Mutations in an antibody Fv against a carrier domain-containing protein

The target was a carrier domain-containing protein from the Terrabacteria group.

Target sequence: MQRKQEIQEIVKNYIGTRISLDDLDEEINIFEEGLVNSLFAIELMTFLEKAFAIKVGMDDLDMSYYRSIHAIADFVMRKEAEGVV

Starting antibody Fv, numbered sequentially along each chain: VH: EVQLVESGGGLVQPGGSLRLSCAASGFTLNDSIMNWVRQAPGKGLEWVGEIFGLFTSVTTHYAESVKGRFTISRDDSKNSLYLQMNSLKTEDTAVYYCARPGEYDFETFTINNEDFPWGQGTTVTVSS VL: DIVMTQTPLSLSVTPGQPASISCKSSQSLVSDFGDTYLNWVLQKPGQSPQRLIYEVSNRDSGVPDRFSGSGSGTDFTLKISRVEAEDVGVYYCMQLFSFMTFGQGTKLEIK

All structures and binding changes described here were predicted by computer, not observed in experiments.

The first mutant paired light-chain Asp32Leu in CDR-L1 with light-chain Ser98Thr in CDR-L3. Asp32 had rested against the target's Tyr14 and hydrogen-bonded to its Thr17, while the Ser98 backbone bonded to its Asn37. Predicted binding stayed put, and the starting design was retained. Leucine kept only the Tyr14 contact and threonine merely grazed the target, suggesting that the lost hydrogen bonds were dispensable or compensated.

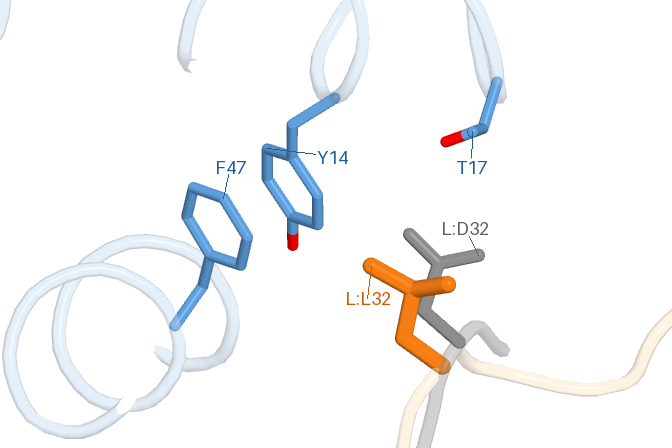
Light-chain Asp32Leu, with the old side chain in gray, the new one in orange, and target Tyr14, Thr17 and Phe47 in blue. These views use one predicted model apiece and draw its polar contacts as dashes; the discussion ignores those that don't recur across predictions.

Heavy-chain Tyr104Phe removed the hydroxyl from a CDR-H3 ring lying against the target's Ile42. Its modelled binding paralleled the starting design's, and it was not kept. The ring still met Ile42, so the hydroxyl probably contributed little.

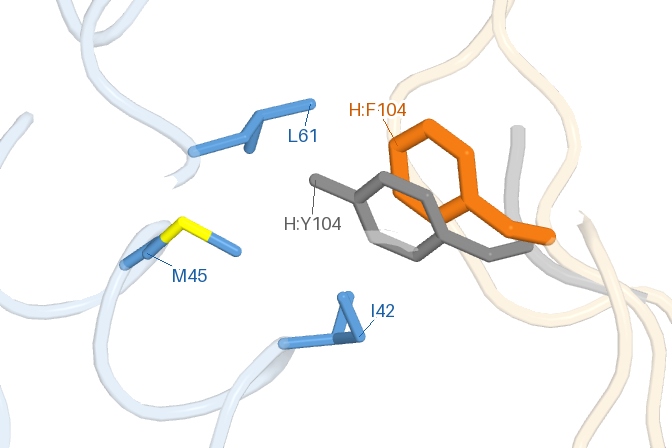
Heavy-chain Tyr104Phe beside target Ile42, Met45 and Leu61.

Next came heavy-chain Val58Ala, at a CDR-H2 position with no lasting target contact, and light-chain Asp32Tyr, replacing the aspartate on target Tyr14 and Thr17. The pair was predicted to help binding greatly, and this became the best design so far. Tyr32 gave up the hydrogen bond but lay against target Tyr14 and Phe47, while heavy-chain Phe55 gained contact with target Ala41, Met45 and Asp62. Since Ala58 stayed clear of the target, packing among aromatic rings was the likelier explanation, though the mutations were not separated here.

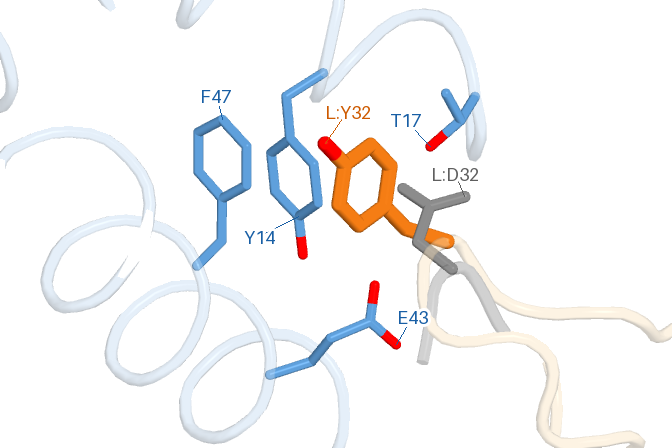
Light-chain Asp32Tyr among target Tyr14, Thr17, Glu43 and Phe47.

Light-chain Tyr32Asn then replaced that ring on target Tyr14 and Phe47 with a small amide. Compared with the best design so far, it showed a large loss of predicted affinity. Asparagine touched Tyr14 and hydrogen-bonded to target Thr17 but no longer reached Phe47. This single change supported the importance of the tyrosine, whose broad surface a polar bond apparently could not replace.

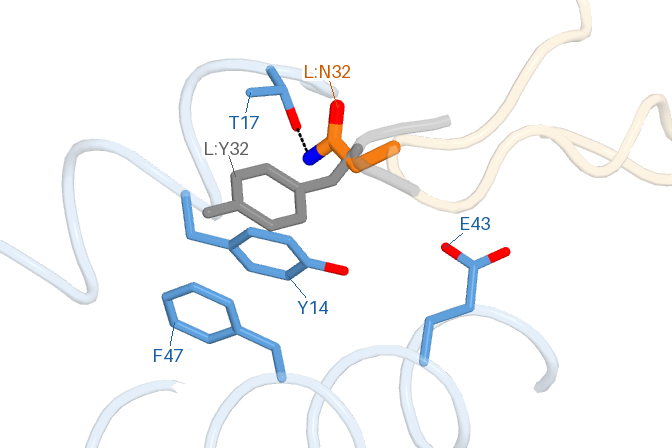
Light-chain Tyr32Asn among target Tyr14, Thr17, Glu43 and Phe47.

Heavy-chain Glu50Thr and Thr56Val changed CDR-H2 together. Glu50 had hydrogen-bonded to the backbone and side chain of target Ser38, whereas Thr56 only brushed target Leu61 and Asp62. In the predictions, the pair appeared to compromise binding severely. The complex could not be placed reliably, leaving the new contacts unknown. Threonine may have been too short to reach Ser38, but either mutation could have been responsible.

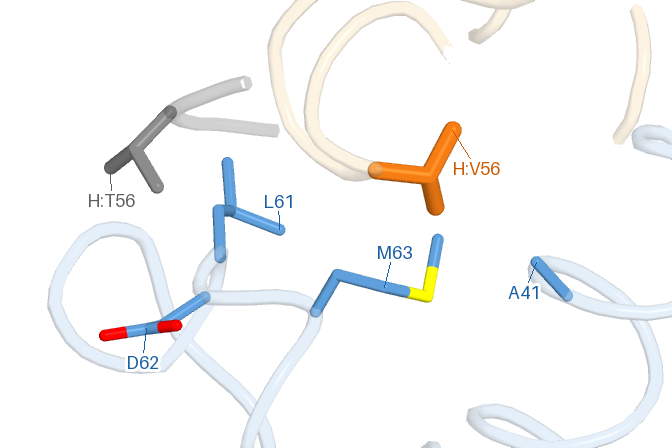
Heavy-chain Thr56Val, laid onto the earlier design's pose, with target Ala41, Leu61, Asp62 and Met63.

Heavy-chain Thr56Gly, on its own, removed the side chain skimming target Leu61 and Asp62. The computed expectation was essentially unchanged binding, and threonine stayed. Glycine made no stable contact, so this side chain seemed expendable, casting more suspicion on Glu50Thr in the previous mutant.

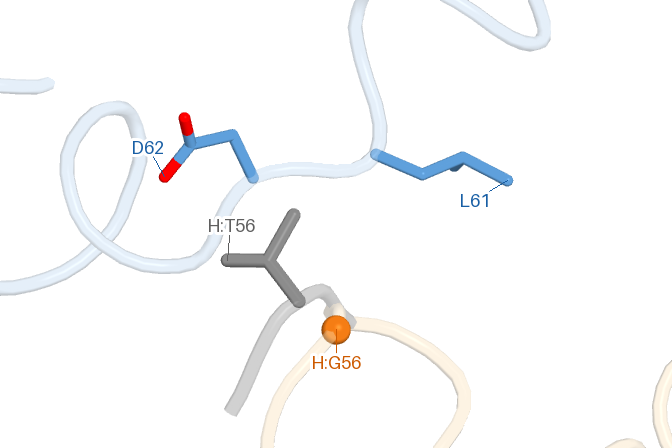
Heavy-chain Thr56Gly near target Leu61 and Asp62.

Heavy-chain Thr56Lys altered the same lightly engaged position, alongside light-chain Phe33Asn in CDR-L1. Phe33 had nestled against the target's helical residues Glu43, Thr46, Phe47 and Lys50. Predicted binding went down. Asparagine left Phe47 and scarcely reached the others, while lysine grazed target Leu61. Lost ring packing was a plausible cause, although the added charge could also have mattered.

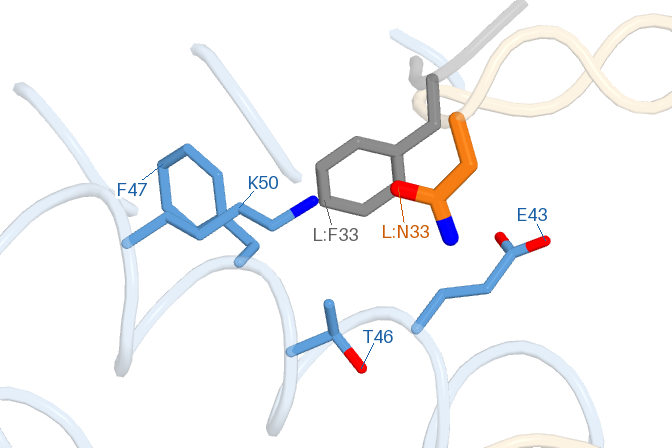
Light-chain Phe33Asn facing target Glu43, Thr46, Phe47 and Lys50.

Heavy-chain Thr59Trp and light-chain Ser31Lys enlarged residues in CDR-H2 and CDR-L1. Thr59 had lightly touched target Ser38 and Met63, and Ser31 target Arg18 and Glu43. This mutant's modelled binding underperformed the best design so far. Tryptophan settled against target Phe31 and Met63, and lysine against Glu43, but heavy-chain Phe55 lost target Ala41 and Met45, and light-chain Phe33 lost Glu43. The added bulk may have displaced more useful packing.

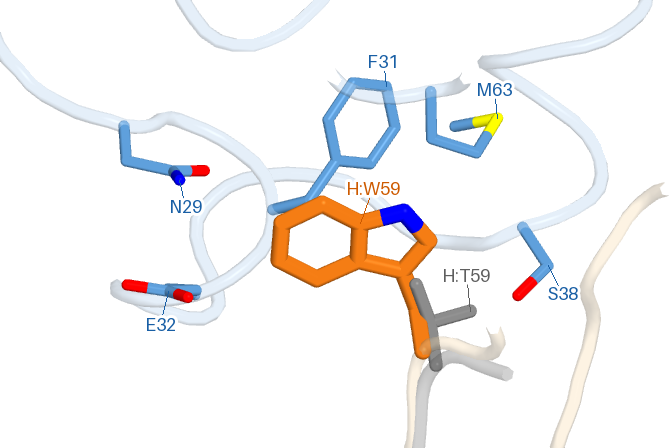
Heavy-chain Thr59Trp with target Asn29, Phe31, Glu32, Ser38 and Met63.

Another mutant combined heavy-chain Phe55Val in CDR-H2 with light-chain Phe99Asn in CDR-L3. Phe55 had sat among target Ala41, Met45, Leu61, Asp62, Met63 and Tyr66, and Phe99 against the target loop residues Gly34, Val36 and Asn37. The combination was predicted to hurt binding. Valine retained just a glancing contact with Leu61, and asparagine with Asn37. Both sites lost largely nonpolar packing, so either could have explained the decline.

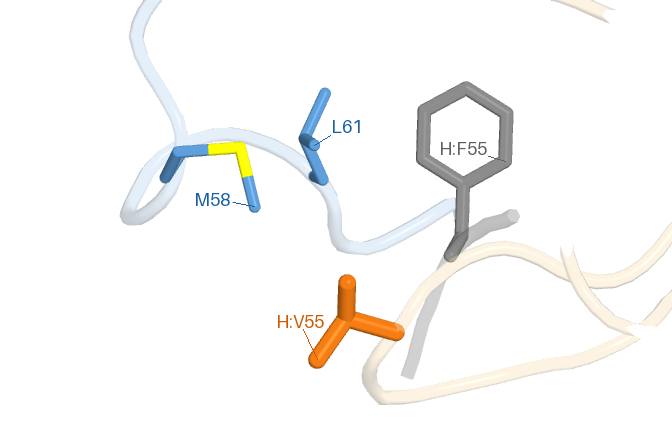
Heavy-chain Phe55Val, with the old binder laid onto the new pose, near target Met58 and Leu61.

Heavy-chain Phe106Ser removed a CDR-H3 ring that leaned on target Met58 and Leu61. Relative to the best design so far, there was no real change in predicted affinity, and phenylalanine stayed. Serine hardly reached Met58, so the ring's contacts were apparently worth less than they looked.

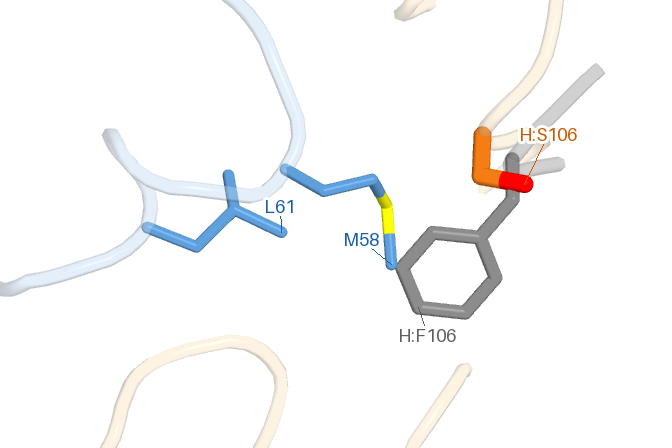
Heavy-chain Phe106Ser beside target Met58 and Leu61.

Light-chain Tyr37Ser and Ser98Arg followed. Tyr37, in CDR-L1, had by now only skimmed target Arg18 and Glu43, while the Ser98 backbone hydrogen-bonded to target Asn37. According to the modelling, the pair appeared to compromise binding. Ser37 made no lasting contact, and Arg98 lost the hydrogen bond, merely brushing target Leu35 and Asn37. Losing that bond had been tolerated in the first mutant, so arginine's bulk or charge, or the missing tyrosine, seemed likelier causes.

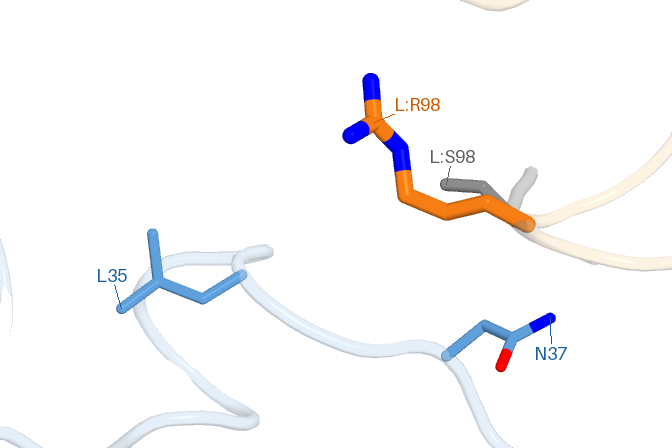
Light-chain Ser98Arg near target Leu35 and Asn37.

Light-chain Tyr37Gly removed the same tyrosine, together with light-chain Phe97Asn in CDR-L3. Phe97 had lain against target Arg18 and bonded to it through its own backbone. These changes were expected to weaken binding. Asn97 preserved both interactions, while Gly37 stayed off the target. Direct contacts explained little, though this and the previous mutant hinted that Tyr37 might support neighboring loops.

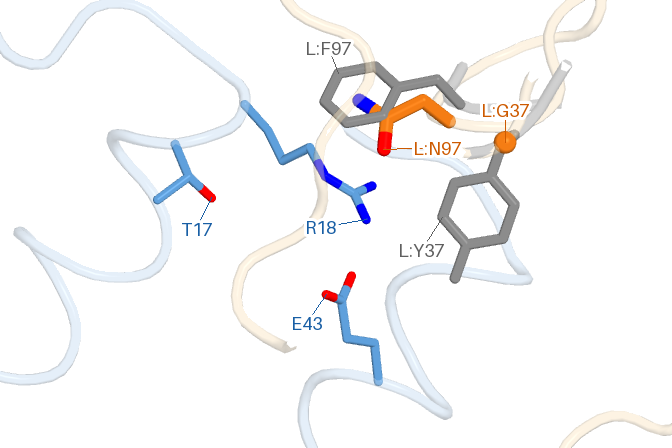
Light-chain Phe97Asn and Tyr37Gly with target Thr17, Arg18 and Glu43.

Light-chain Tyr32Ile and Phe99Met exchanged rings for nonaromatic hydrophobic side chains. Tyr32 had touched target Tyr14 and Phe47, and Phe99 target Gly34, Val36 and Asn37. Predicted binding went down sharply. Both replacements kept the same partners, so the contacts alone did not explain the drop. Flat rings may have fitted more closely, consistent with Tyr32Asn, but neither mutation was isolated.

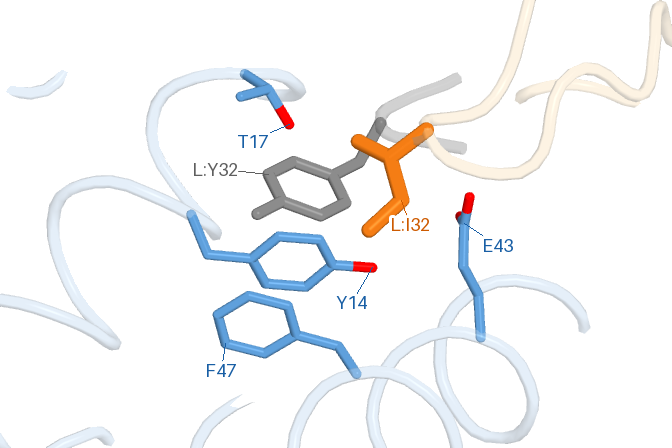
Light-chain Tyr32Ile among target Tyr14, Thr17, Glu43 and Phe47.

Heavy-chain Tyr104Phe returned in company with light-chain Phe97Tyr, changing the rings on target Ile42 and Arg18, respectively. This mutant's modelled binding outperformed the best design so far, and both mutations were carried forward. Phe104 still met Ile42. Tyr97 kept its existing interactions and added hydrogen bonds to Arg18 and the backbone of target Thr17. Because Tyr104Phe alone had been neutral in the starting design, the new hydroxyl on Tyr97 probably supplied the gain.

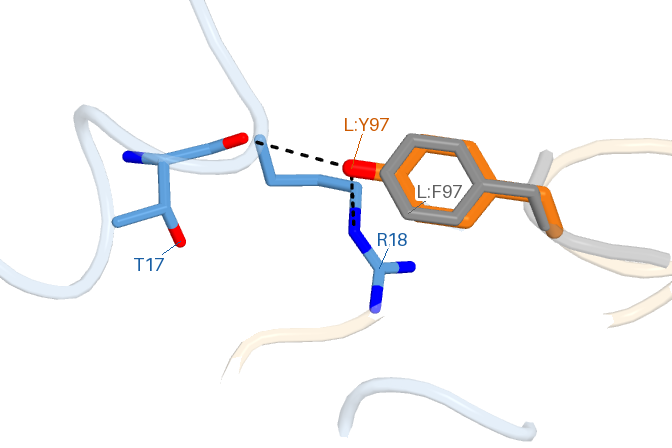
Light-chain Phe97Tyr beside target Thr17 and Arg18.

Heavy-chain Ser57Gly trimmed a CDR-H2 residue that by then had no persistent target contact. It was predicted to help binding and joined the best design so far. Glycine itself only grazed target Met63, but neighboring heavy-chain Thr56 gained a backbone-to-backbone hydrogen bond with that residue, and heavy-chain Phe55 reached target Ile42. Glycine permits backbone angles that other residues disfavor, which may have let the loop settle more snugly.

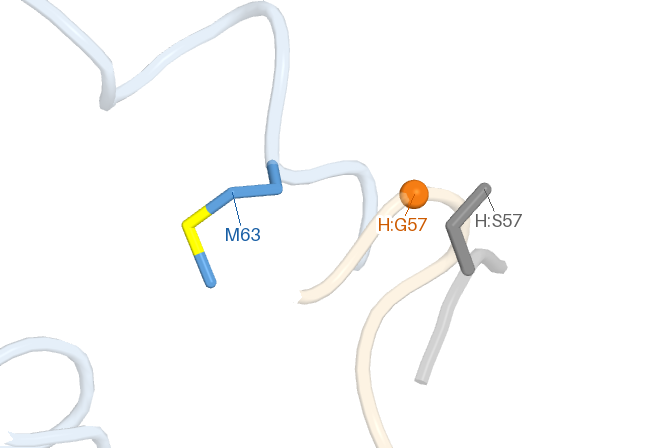
Heavy-chain Ser57Gly near target Met63.

Heavy-chain Phe55Trp enlarged the ring now surrounded by target Ala41, Ile42, Met45, Leu61, Met63 and Tyr66. Against the best design so far, it showed a large loss of computed affinity. Tryptophan retained only Ile42 and Leu61, and heavy-chain Thr56 lost its backbone bonds to Leu61 and Met63. The ring was probably too big for the pocket and pushed the loop out of place.

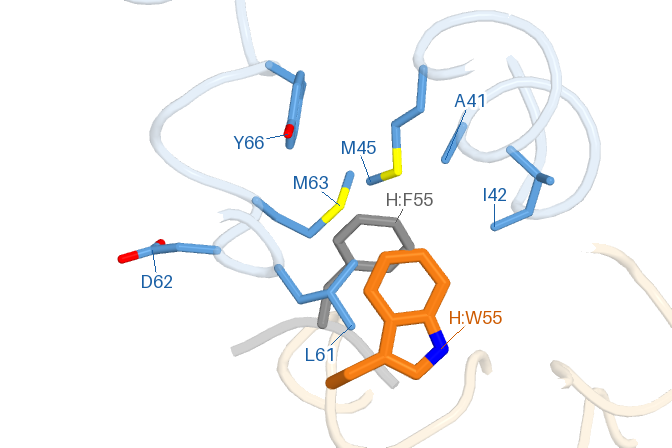
Heavy-chain Phe55Trp with target Ala41, Ile42, Met45, Leu61, Asp62, Met63 and Tyr66.

Heavy-chain Ile111Tyr replaced a branched CDR-H3 side chain resting on target Leu39 and Ile42. In the predictions it appeared neutral, and isoleucine stayed. Tyrosine met the same residues, suggesting room for a ring but no particular need for one.

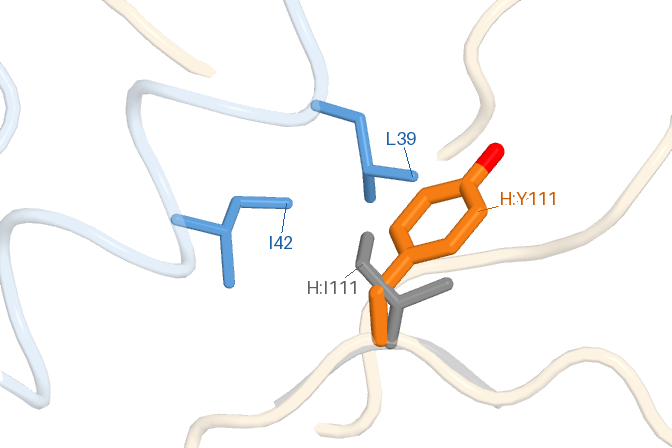
Heavy-chain Ile111Tyr beside target Leu39 and Ile42.

The best design overall carried heavy-chain Ser57Gly, Val58Ala and Tyr104Phe with light-chain Asp32Tyr and Phe97Tyr. It was predicted to bind far better than the start, with a confidently modelled interface.

Final sequence: VH: EVQLVESGGGLVQPGGSLRLSCAASGFTLNDSIMNWVRQAPGKGLEWVGEIFGLFTGATTHYAESVKGRFTISRDDSKNSLYLQMNSLKTEDTAVYYCARPGEFDFETFTINNEDFPWGQGTTVTVSS VL: DIVMTQTPLSLSVTPGQPASISCKSSQSLVSYFGDTYLNWVLQKPGQSPQRLIYEVSNRDSGVPDRFSGSGSGTDFTLKISRVEAEDVGVYYCMQLYSFMTFGQGTKLEIK

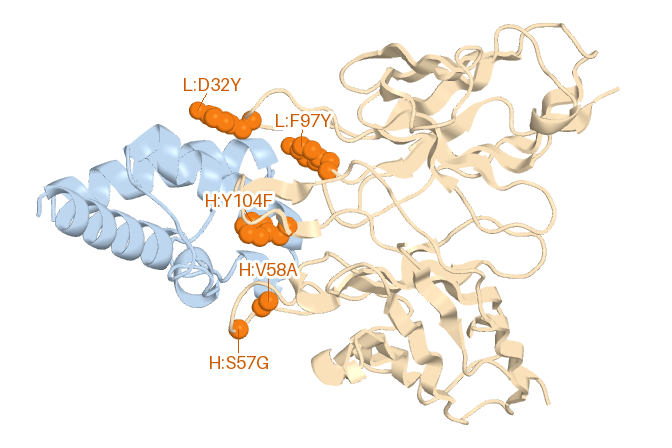
The final complex, with the target in pale blue, the binder in pale orange, and side chains that differ from the start as orange spheres.

Against this target, the predictions favored well-fitted aromatic rings: tyrosine at light-chain position 32 against target Tyr14 and Phe47, and phenylalanine at heavy-chain position 55 in the pocket around target Met45, Leu61 and Met63. They also favored glycine at heavy-chain position 57, where the loop met the target's backbone, and probably a hydrogen-bonding tyrosine at light-chain position 97, beside target Thr17 and Arg18. Paired mutations gave less certain support for keeping heavy-chain Glu50 as a hydrogen-bond partner for target Ser38, along with the rings of light-chain Phe33, Tyr37 and Phe99.

Heavy-chain positions 56, 104, 106 and 111 each tolerated the single substitution tried there. The predictions argued against trading the main rings for small or polar side chains, putting tryptophan at heavy-chain position 55, and adding bulk at lightly touching positions at the expense of existing packing.